The target is a bacterial universal stress protein.

Target sequence: MLQLKRILCPTDFSEAARRAFDLAIPLAEAFGAELYVIHVIPALPYVEPRPTYHFDVPEYERALHEEAERQMVAFVNELATRVVIHPIIAHGDVAAQILRAAEEQAVDMIVIATHGRTGWRHLVFGSVAEKIVRLARCPVLTVRQPSA

Starting binder sequence: SKKLKEKLLEQFRKAMGPDETGTFHGFSDNDIVDVGIALLRAYKEGALEFNEPIDEEEKKEILEEADEWEKEQAKEEKRNQ

The two are predicted to dock like this:
């Protein structure tokens, strides 16, 4: 029998990404698994190094991190589940950080939504999901968004 | 079994949406069966919604086979203690 203890679920806090949890939560309940919810803050575009300029890159990055933390708390609360959830906020290349978290947490499975709506921005889908499927060292369950 | 796996994969391909091939990547056959059974039971209980409904007779048949498969797995684990 499958021993599923740790499930990794990426999110960009969108409704599309949220729908992967429609499968992940029942699976976690069925196997007594815990969820690892990861959000990756994309790397900042290159900024000229001007430490005396009033724009403070470390302060800006801190503000982005604090906003992501607030979004994560709200996202997790809206899942309304008794499953144990471990939030993870990472920074950098989206696919690379998801793959790193999967290894670091020794997850047994990744559940990731594919994009379902054309032109929707900030999705964790398409090329990210393709990279995860190709490169992950654990099983990957892809989830399509219901039509409409 | 491979037969049960194929039934589960067909149902999930239909239920998850047209044009999607392969929902399970890097799973062993037994793991596909374990995960597939859990998802189908969640669907039966109304805890999970699919893009297209599963035919009720097919669902019943698959769940009956799932019960038999799980009983056989439990017997094998007990013998191999």
């Amino acid at each position: 029998m499958l021993q599923l203890k740790r499930i990794l679920c990426p999110t960009d806090f969108s409704e599309a990404a949220r729908r992967a949890f429609d499968l992940a939560i029942p699976l976690a309940e069925a196997f007594g698994a815990e969820l690892y919810v990861i959000h990756v803050i994309p790397a900042l575009p290159y900024v000229e190094p001007r430490p005396t300029y009033h724009f403070d890159v470390p302060e800006y990055e801190r503000a982005l991190h604090e906003e992501a933390e607030r979004q994560m708390v709200a996202f997790v609360n809206e899942l309304a589940t008794r499953v144990v959830i471990h939030p993870i906020i990472a920074h950098g290349d989206v696919a690379a950080q998801i793959l790193r978290a999967a290894e670091e947490q020794a997850v047994d499975m990744i559940v990731i939504a594919t994009h379902g709506r054309t032109g929707w921005r900030h999705l964790v889908f398409g090329s990210v999901a393709e990279k995860i499927v190709r490169l992950a060292r654990c099983p990957v369950l892809t989830v399509r968004q219901p039509s409409a | 079994s491979k037969k049960l796996k194929e039934k589960l994969l067909e149902q999930f391909r239909k239920a998850m949406g047209p044009d999607e091939t392969g929902t399970f990547h890097g799973f062993s056959d037994n793991d596909i069966v374990d995960v597939g059974i859990a998802l189908l039971r969640a669907y039966k209980e109304g805890a999970l919604e699919f893009n297209e409904p599963i035919d009720e007779e097919e669902k019943k048949e698959i769940l009956e086979e799932a019960d038999e498969w799980e009983k056989e797995q439990a017997k094998e684990e007990k013998r191999n203690q």

All structures and binding effects described here are computed predictions, and none has been measured.

## Trial 1: position 25

Substituting H to T at position 25 leaves predicted affinity about the same. On the binder's strand, H25 rests against target V133 and V140 and forms a backbone hydrogen bond with V140. Threonine keeps that bond and the V133 contact, but the packing against V140 goes, as does a contact between binder W69 and target M1. The starting design remains the best design so far.

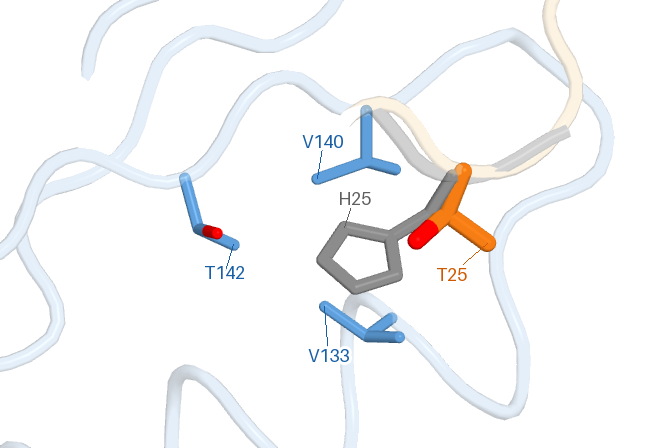
H to T at position 25, with the old side chain in gray, the new one in orange, and target V133, V140 and T142 in blue. The close-ups each come from a single predicted structure, whose polar contacts are dashed; only those that persist from model to model count as bonds in the text.

## Trial 2: position 25

With H to S at position 25, predicted affinity is again essentially unchanged. Serine packs against neither target V133 nor V140, and binder W69 again leaves target M1. The backbone bond to V140 survives, which suggests that the main chain matters more here than the side chain. H25 stays.

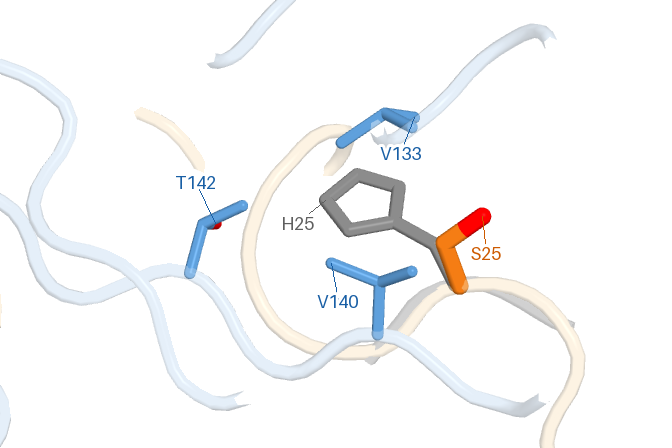
H to S at position 25, beside target V133, V140 and T142.

## Trial 3: positions 38 and 42

Together, A to L at position 38 and A to G at position 42 give much lower predicted affinity. These alanines lie on the binder's second helix, A38 against target F31 and A42 against target P26. The variant cannot be placed reliably on the target, so its contacts are unknown. Leucine may crowd the interface and glycine may loosen the helix, but their effects cannot be separated. Neither is kept.

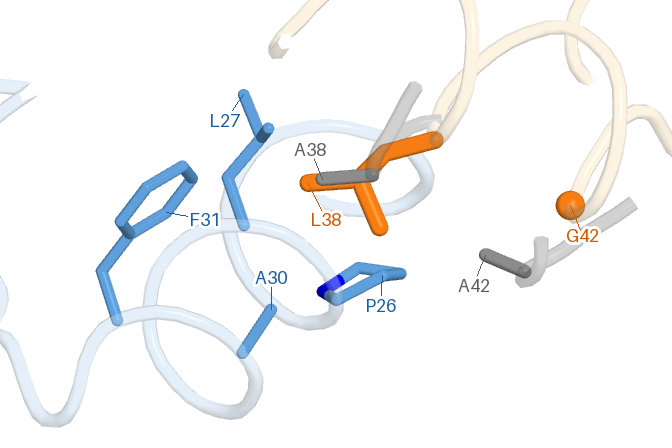
A to L at position 38 and A to G at position 42, with target P26, L27, A30 and F31.

## Trial 4: position 77

E to K at position 77 makes little difference to predicted affinity. E77, on the binder's third helix, only grazes target M1, and lysine finds no lasting contact. Binder W69 also loses its contact with M1, so this edge of the interface seems to contribute little. The substitution is set aside.

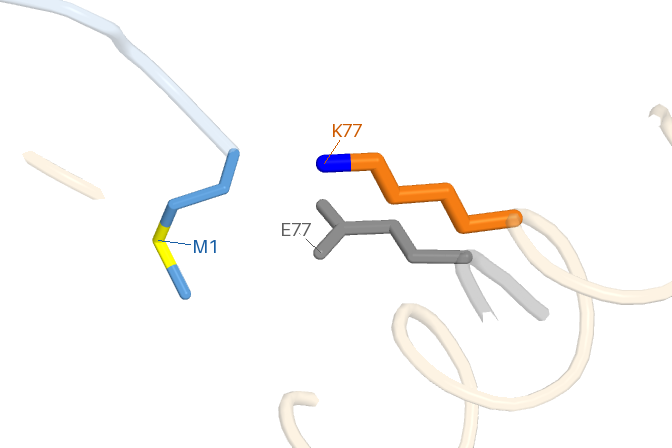
E to K at position 77, near target M1.

## Trial 5: position 42

After A to K at position 42, predicted affinity holds about level. Lysine retains alanine's contact with target P26, reaches target A30 and forms a salt bridge with target E29. Meanwhile, binder D34 loses its packing against target F31, and binder L48 against target D22. The gains and losses may cancel, and A42 stays.

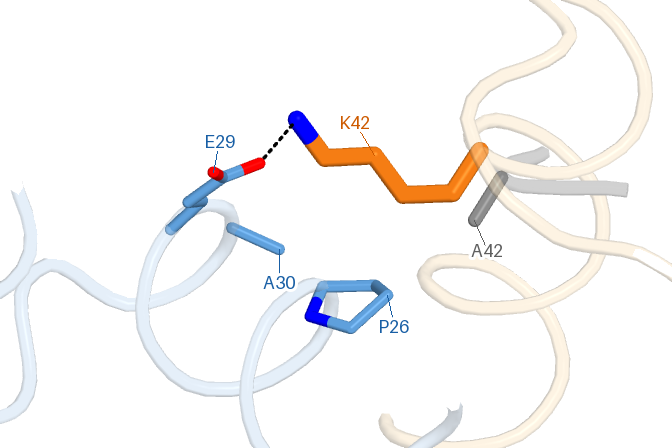
A to K at position 42, with target P26, E29 and A30.

## Trial 6: position 35

V to S at position 35 sends predicted affinity far lower. Binder V35 sits on the second helix against target L27, whereas the serine variant has no dependable bound structure. A smaller, polar side chain probably covers this hydrophobic surface poorly. Valine is retained.

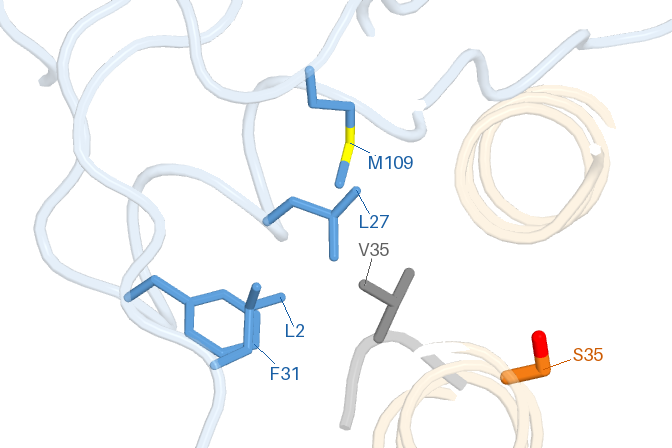
V to S at position 35, with the variant laid onto the earlier design's pose beside target L2, L27, F31 and M109.

## Trial 7: positions 39 and 51

For L to V at position 39 combined with N to M at position 51, predicted affinity is lower. Valine on the second helix still meets target L23 and L27, and methionine in the following loop still meets target P146, so the contacts do not explain the decline. Valine is shorter than leucine and less suited to a helix, but either substitution could be responsible. Both are dropped.

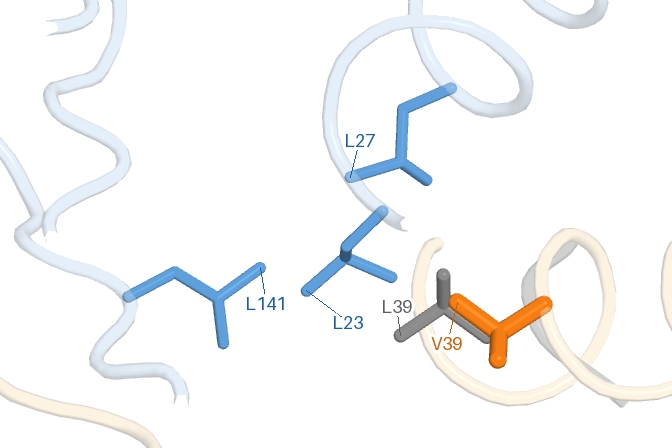
L to V at position 39, with target L23, L27 and L141.

## Trial 8: position 38

A to M at position 38 lowers predicted affinity. Alanine contacts target F31, while methionine spreads across target P26, L27 and A30 as well. Elsewhere, binder N51 gains a hydrogen bond to target R19, but binder D34 and W69 lose their packing against target F31 and M1, respectively. The wider contact may reflect crowding in a space that suits alanine, and A38 stays.

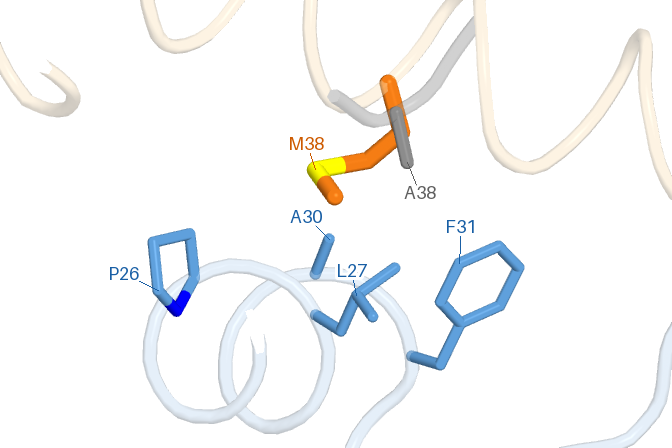
A to M at position 38, among target P26, L27, A30 and F31.

## Trial 9: position 59

With K to L at position 59, predicted affinity is higher. Neither residue makes a lasting target contact from this site on the third helix, so the interface offers no explanation. Leucine might help stabilize the binder's own fold. This variant becomes the best design so far.

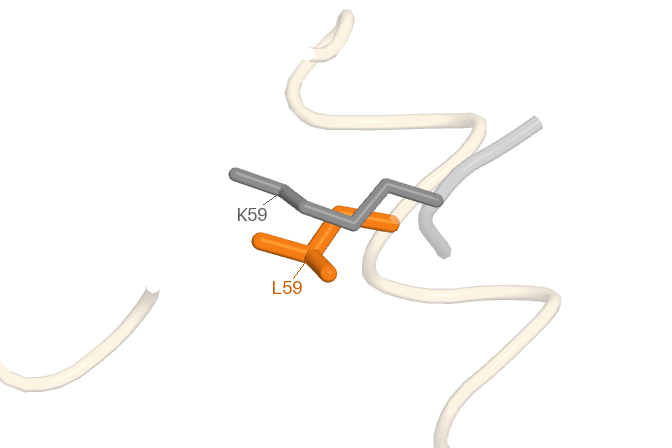
K to L at position 59, with no target residue close enough to be drawn.

## Trial 10: position 27

F to Y at position 27 results in much lower predicted affinity. From the loop after the binder's strand, F27 nestles against target M109, P139, V140 and L141. Tyrosine loses L141 while keeping the others. Its only addition is a hydroxyl, which is probably costly to accommodate in such nonpolar surroundings. F27 is retained.

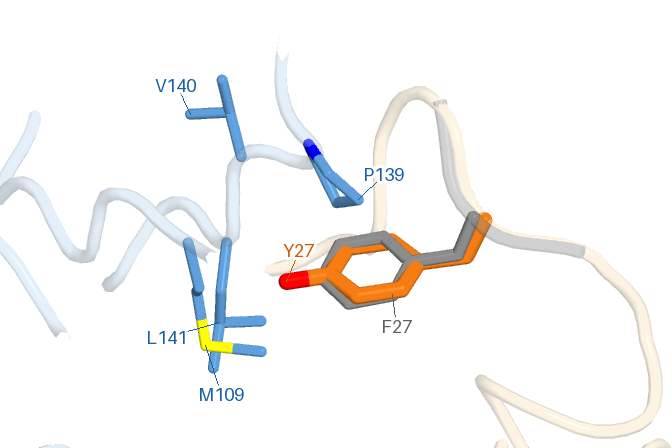
F to Y at position 27, with target M109, P139, V140 and L141.

## Trial 11: positions 47 and 56

Pairing A to K at position 47 with E to P at position 56 yields higher predicted affinity. In a binder loop, A47 only brushes target P26, and lysine lightly touches both P26 and target E29. Position 56 has no lasting target contact before or after, and binder A42 loses its packing against P26.

Lysine may benefit from the negative charge of E29, and proline may stiffen the start of the third helix, but neither is tested alone. Both join L59 in the best design so far.

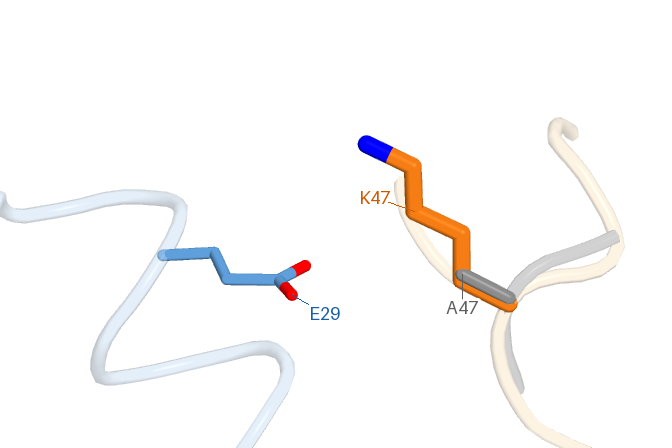
A to K at position 47, near target E29.

## Trial 12: positions 27 and 39

When F to Y at position 27 accompanies L to M at position 39, predicted affinity is far lower. Tyrosine again loses target L141, and methionine keeps target L23 but loses target L27. Binder H25 also gives up the hydrogen bond and packing it has with target T142 in the best design so far. Tyrosine alone causes a large drop in trial 10, so the effect of methionine remains uncertain. Neither is carried forward.

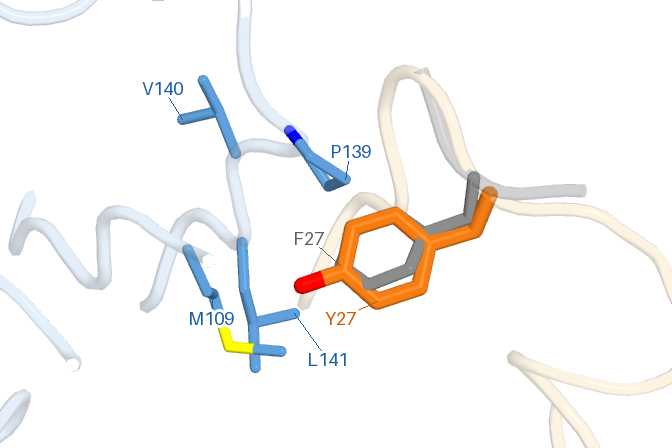
F to Y at position 27, beside target M109, P139, V140 and L141.

## Trial 13: position 35

V to N at position 35 lowers predicted affinity sharply. Valine packs against target L27, but with asparagine no reliable binding arrangement emerges. Asparagine is closer to valine in size than serine is, so the shared result points to polarity as a likely problem. V35 stays.

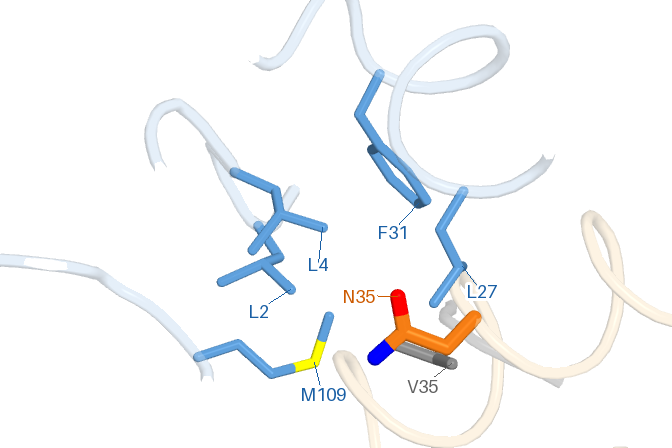
V to N at position 35, with target L2, L4, L27, F31 and M109.

## Trial 14: position 38

Following A to F at position 38, predicted affinity is much lower. The ring extends beyond alanine's partner, target F31, to target P26, L27 and A30, while binder L48 loses contact with P26. As with methionine, the extra bulk plausibly stops the second helix from seating closely. Alanine is kept.

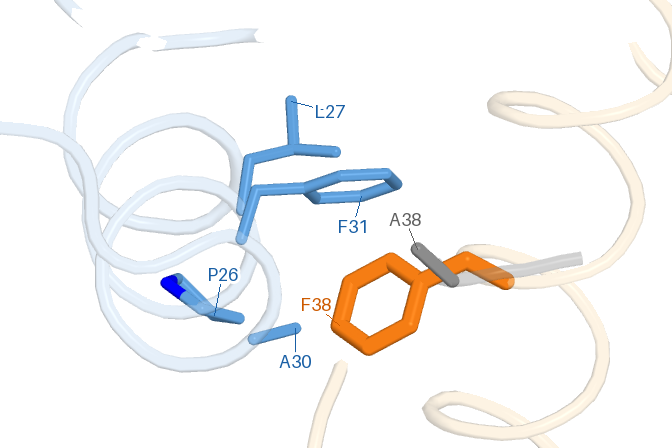
A to F at position 38, among target P26, L27, A30 and F31.

## Trial 15: position 24

F to I at position 24 leaves predicted affinity far lower. F24, on the binder's strand, lies against target L141, whereas isoleucine only skims target V140 and L141. Its neighbours are affected too: binder H25 loses its hydrogen bond and packing with target T142, and binder F27 loses L141. Binder M16 does gain contact with target L23. The aromatic ring appears to support this whole stretch of interface, and it is retained.

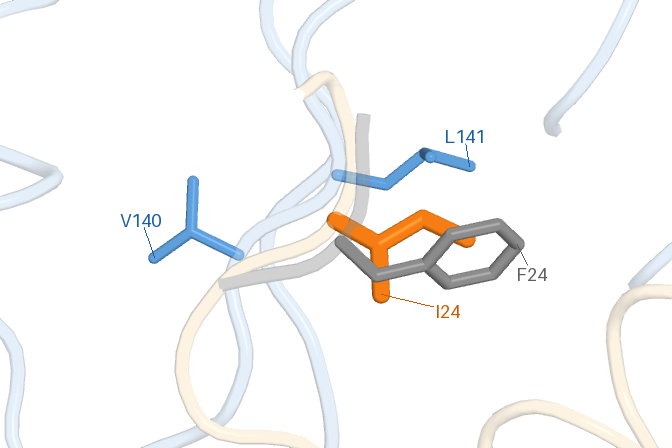
F to I at position 24, with target V140 and L141.

## Trial 16: positions 24 and 70

Combining F to I at position 24 with E to D at position 70 gives much lower predicted affinity. Isoleucine again hardly reaches target V140 and L141, and binder H25 and F27 suffer the same losses as before. On the third helix, aspartate loses glutamate's faint contact with target M1, while binder E49 gains a backbone hydrogen bond to target R19. Trial 15 suggests that isoleucine is enough to account for the drop. Both substitutions are discarded.

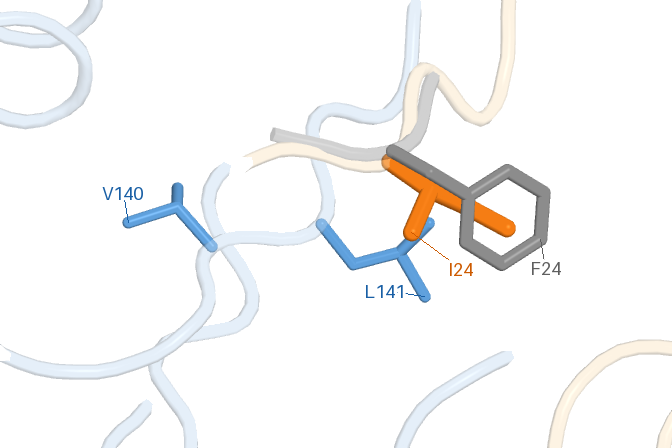
F to I at position 24, beside target V140 and L141.

## Trial 17: position 22

G to L at position 22 makes predicted affinity much higher. G22, on the binder's strand, has a backbone hydrogen bond to target T142, whereas leucine packs against target L141. In the preceding loop, binder D19 now meets target P146, and binder E20 contacts target Q145 and forms a salt bridge with target R19. Binder L48 and N51 lose their contacts with target P26 and P146, respectively.

Leucine probably covers hydrophobic surface that glycine leaves open, and it may also steady the strand and the adjoining loop. This variant is now the best design so far.

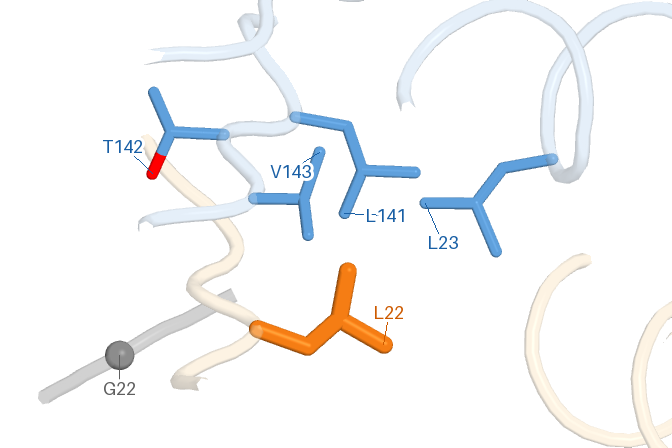
G to L at position 22, with the old binder laid onto the new pose beside target L23, L141, T142 and V143.

## Trial 18: position 21

With T to Y at position 21, predicted affinity barely moves. Both residues form a backbone hydrogen bond from the binder's strand to target R144, and tyrosine also lies against that arginine. As at position 25, backbone pairing seems to matter more than the side chain. T21 stays.

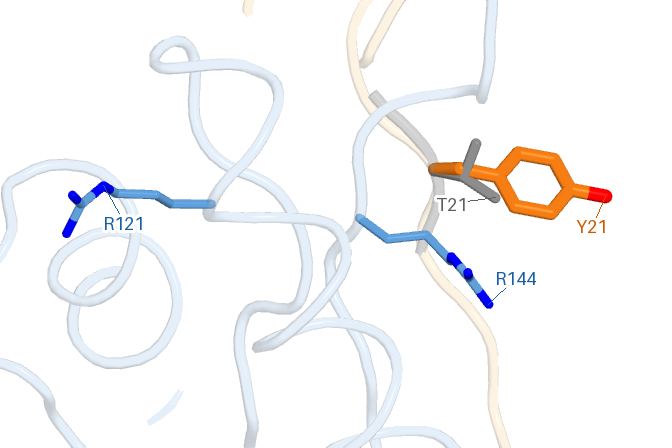
T to Y at position 21, with target R121 and R144.

## The resulting design

The best design overall comes from trial 17. It carries G to L at position 22, A to K at position 47, E to P at position 56 and K to L at position 59. Its predicted affinity is much higher than that of the starting design, and its interface is modelled with confidence.

Final binder sequence: SKKLKEKLLEQFRKAMGPDETLTFHGFSDNDIVDVGIALLRAYKEGKLEFNEPIDPEELKEILEEADEWEKEQAKEEKRNQ

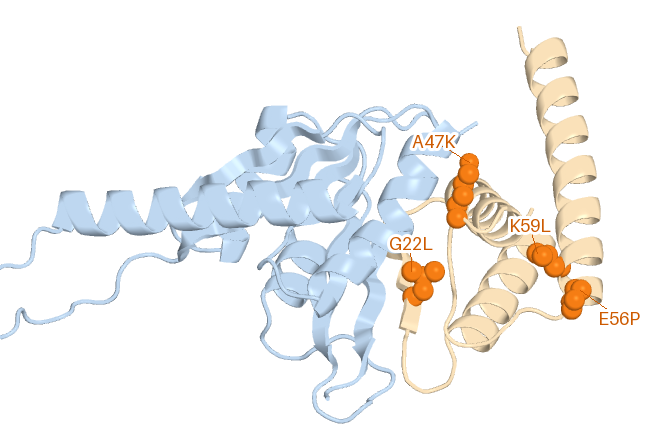
The whole final complex, with the target in pale blue, the binder in pale orange and the side chains that differ from the start as orange spheres.

## What this target wants from a binder

The predictions favor a binder strand that pairs with the target's strand, joining the backbones of binder positions 21, 23 and 25 to those of target R144, T142 and V140. Positions 21 and 25 tolerate the side chains tried. The hydrophobic patch around target L141 is more selective, favoring leucine over glycine at binder position 22 and phenylalanine at positions 24 and 27.

On the binder's second helix, the predictions favor nonpolar V35 against target L27 and M109, and small A38 against target F31. Binder L39 covers target L23 and L27 and is reasonable to keep, although its replacements are only tried in pairs.

Around this core, the final model has salt bridges from binder E20 to target R19 and from binder K47 to target E29, though their individual value is unknown. Away from the interface, binder L59 is favored, as is P56 when paired with K47.

For high predicted affinity, avoid polar residues at position 35, bulk at 38, tyrosine at 27 and isoleucine at 24. Added contacts alone are a poor guide, since large side chains at position 38 touch more of the target yet are predicted to bind less tightly.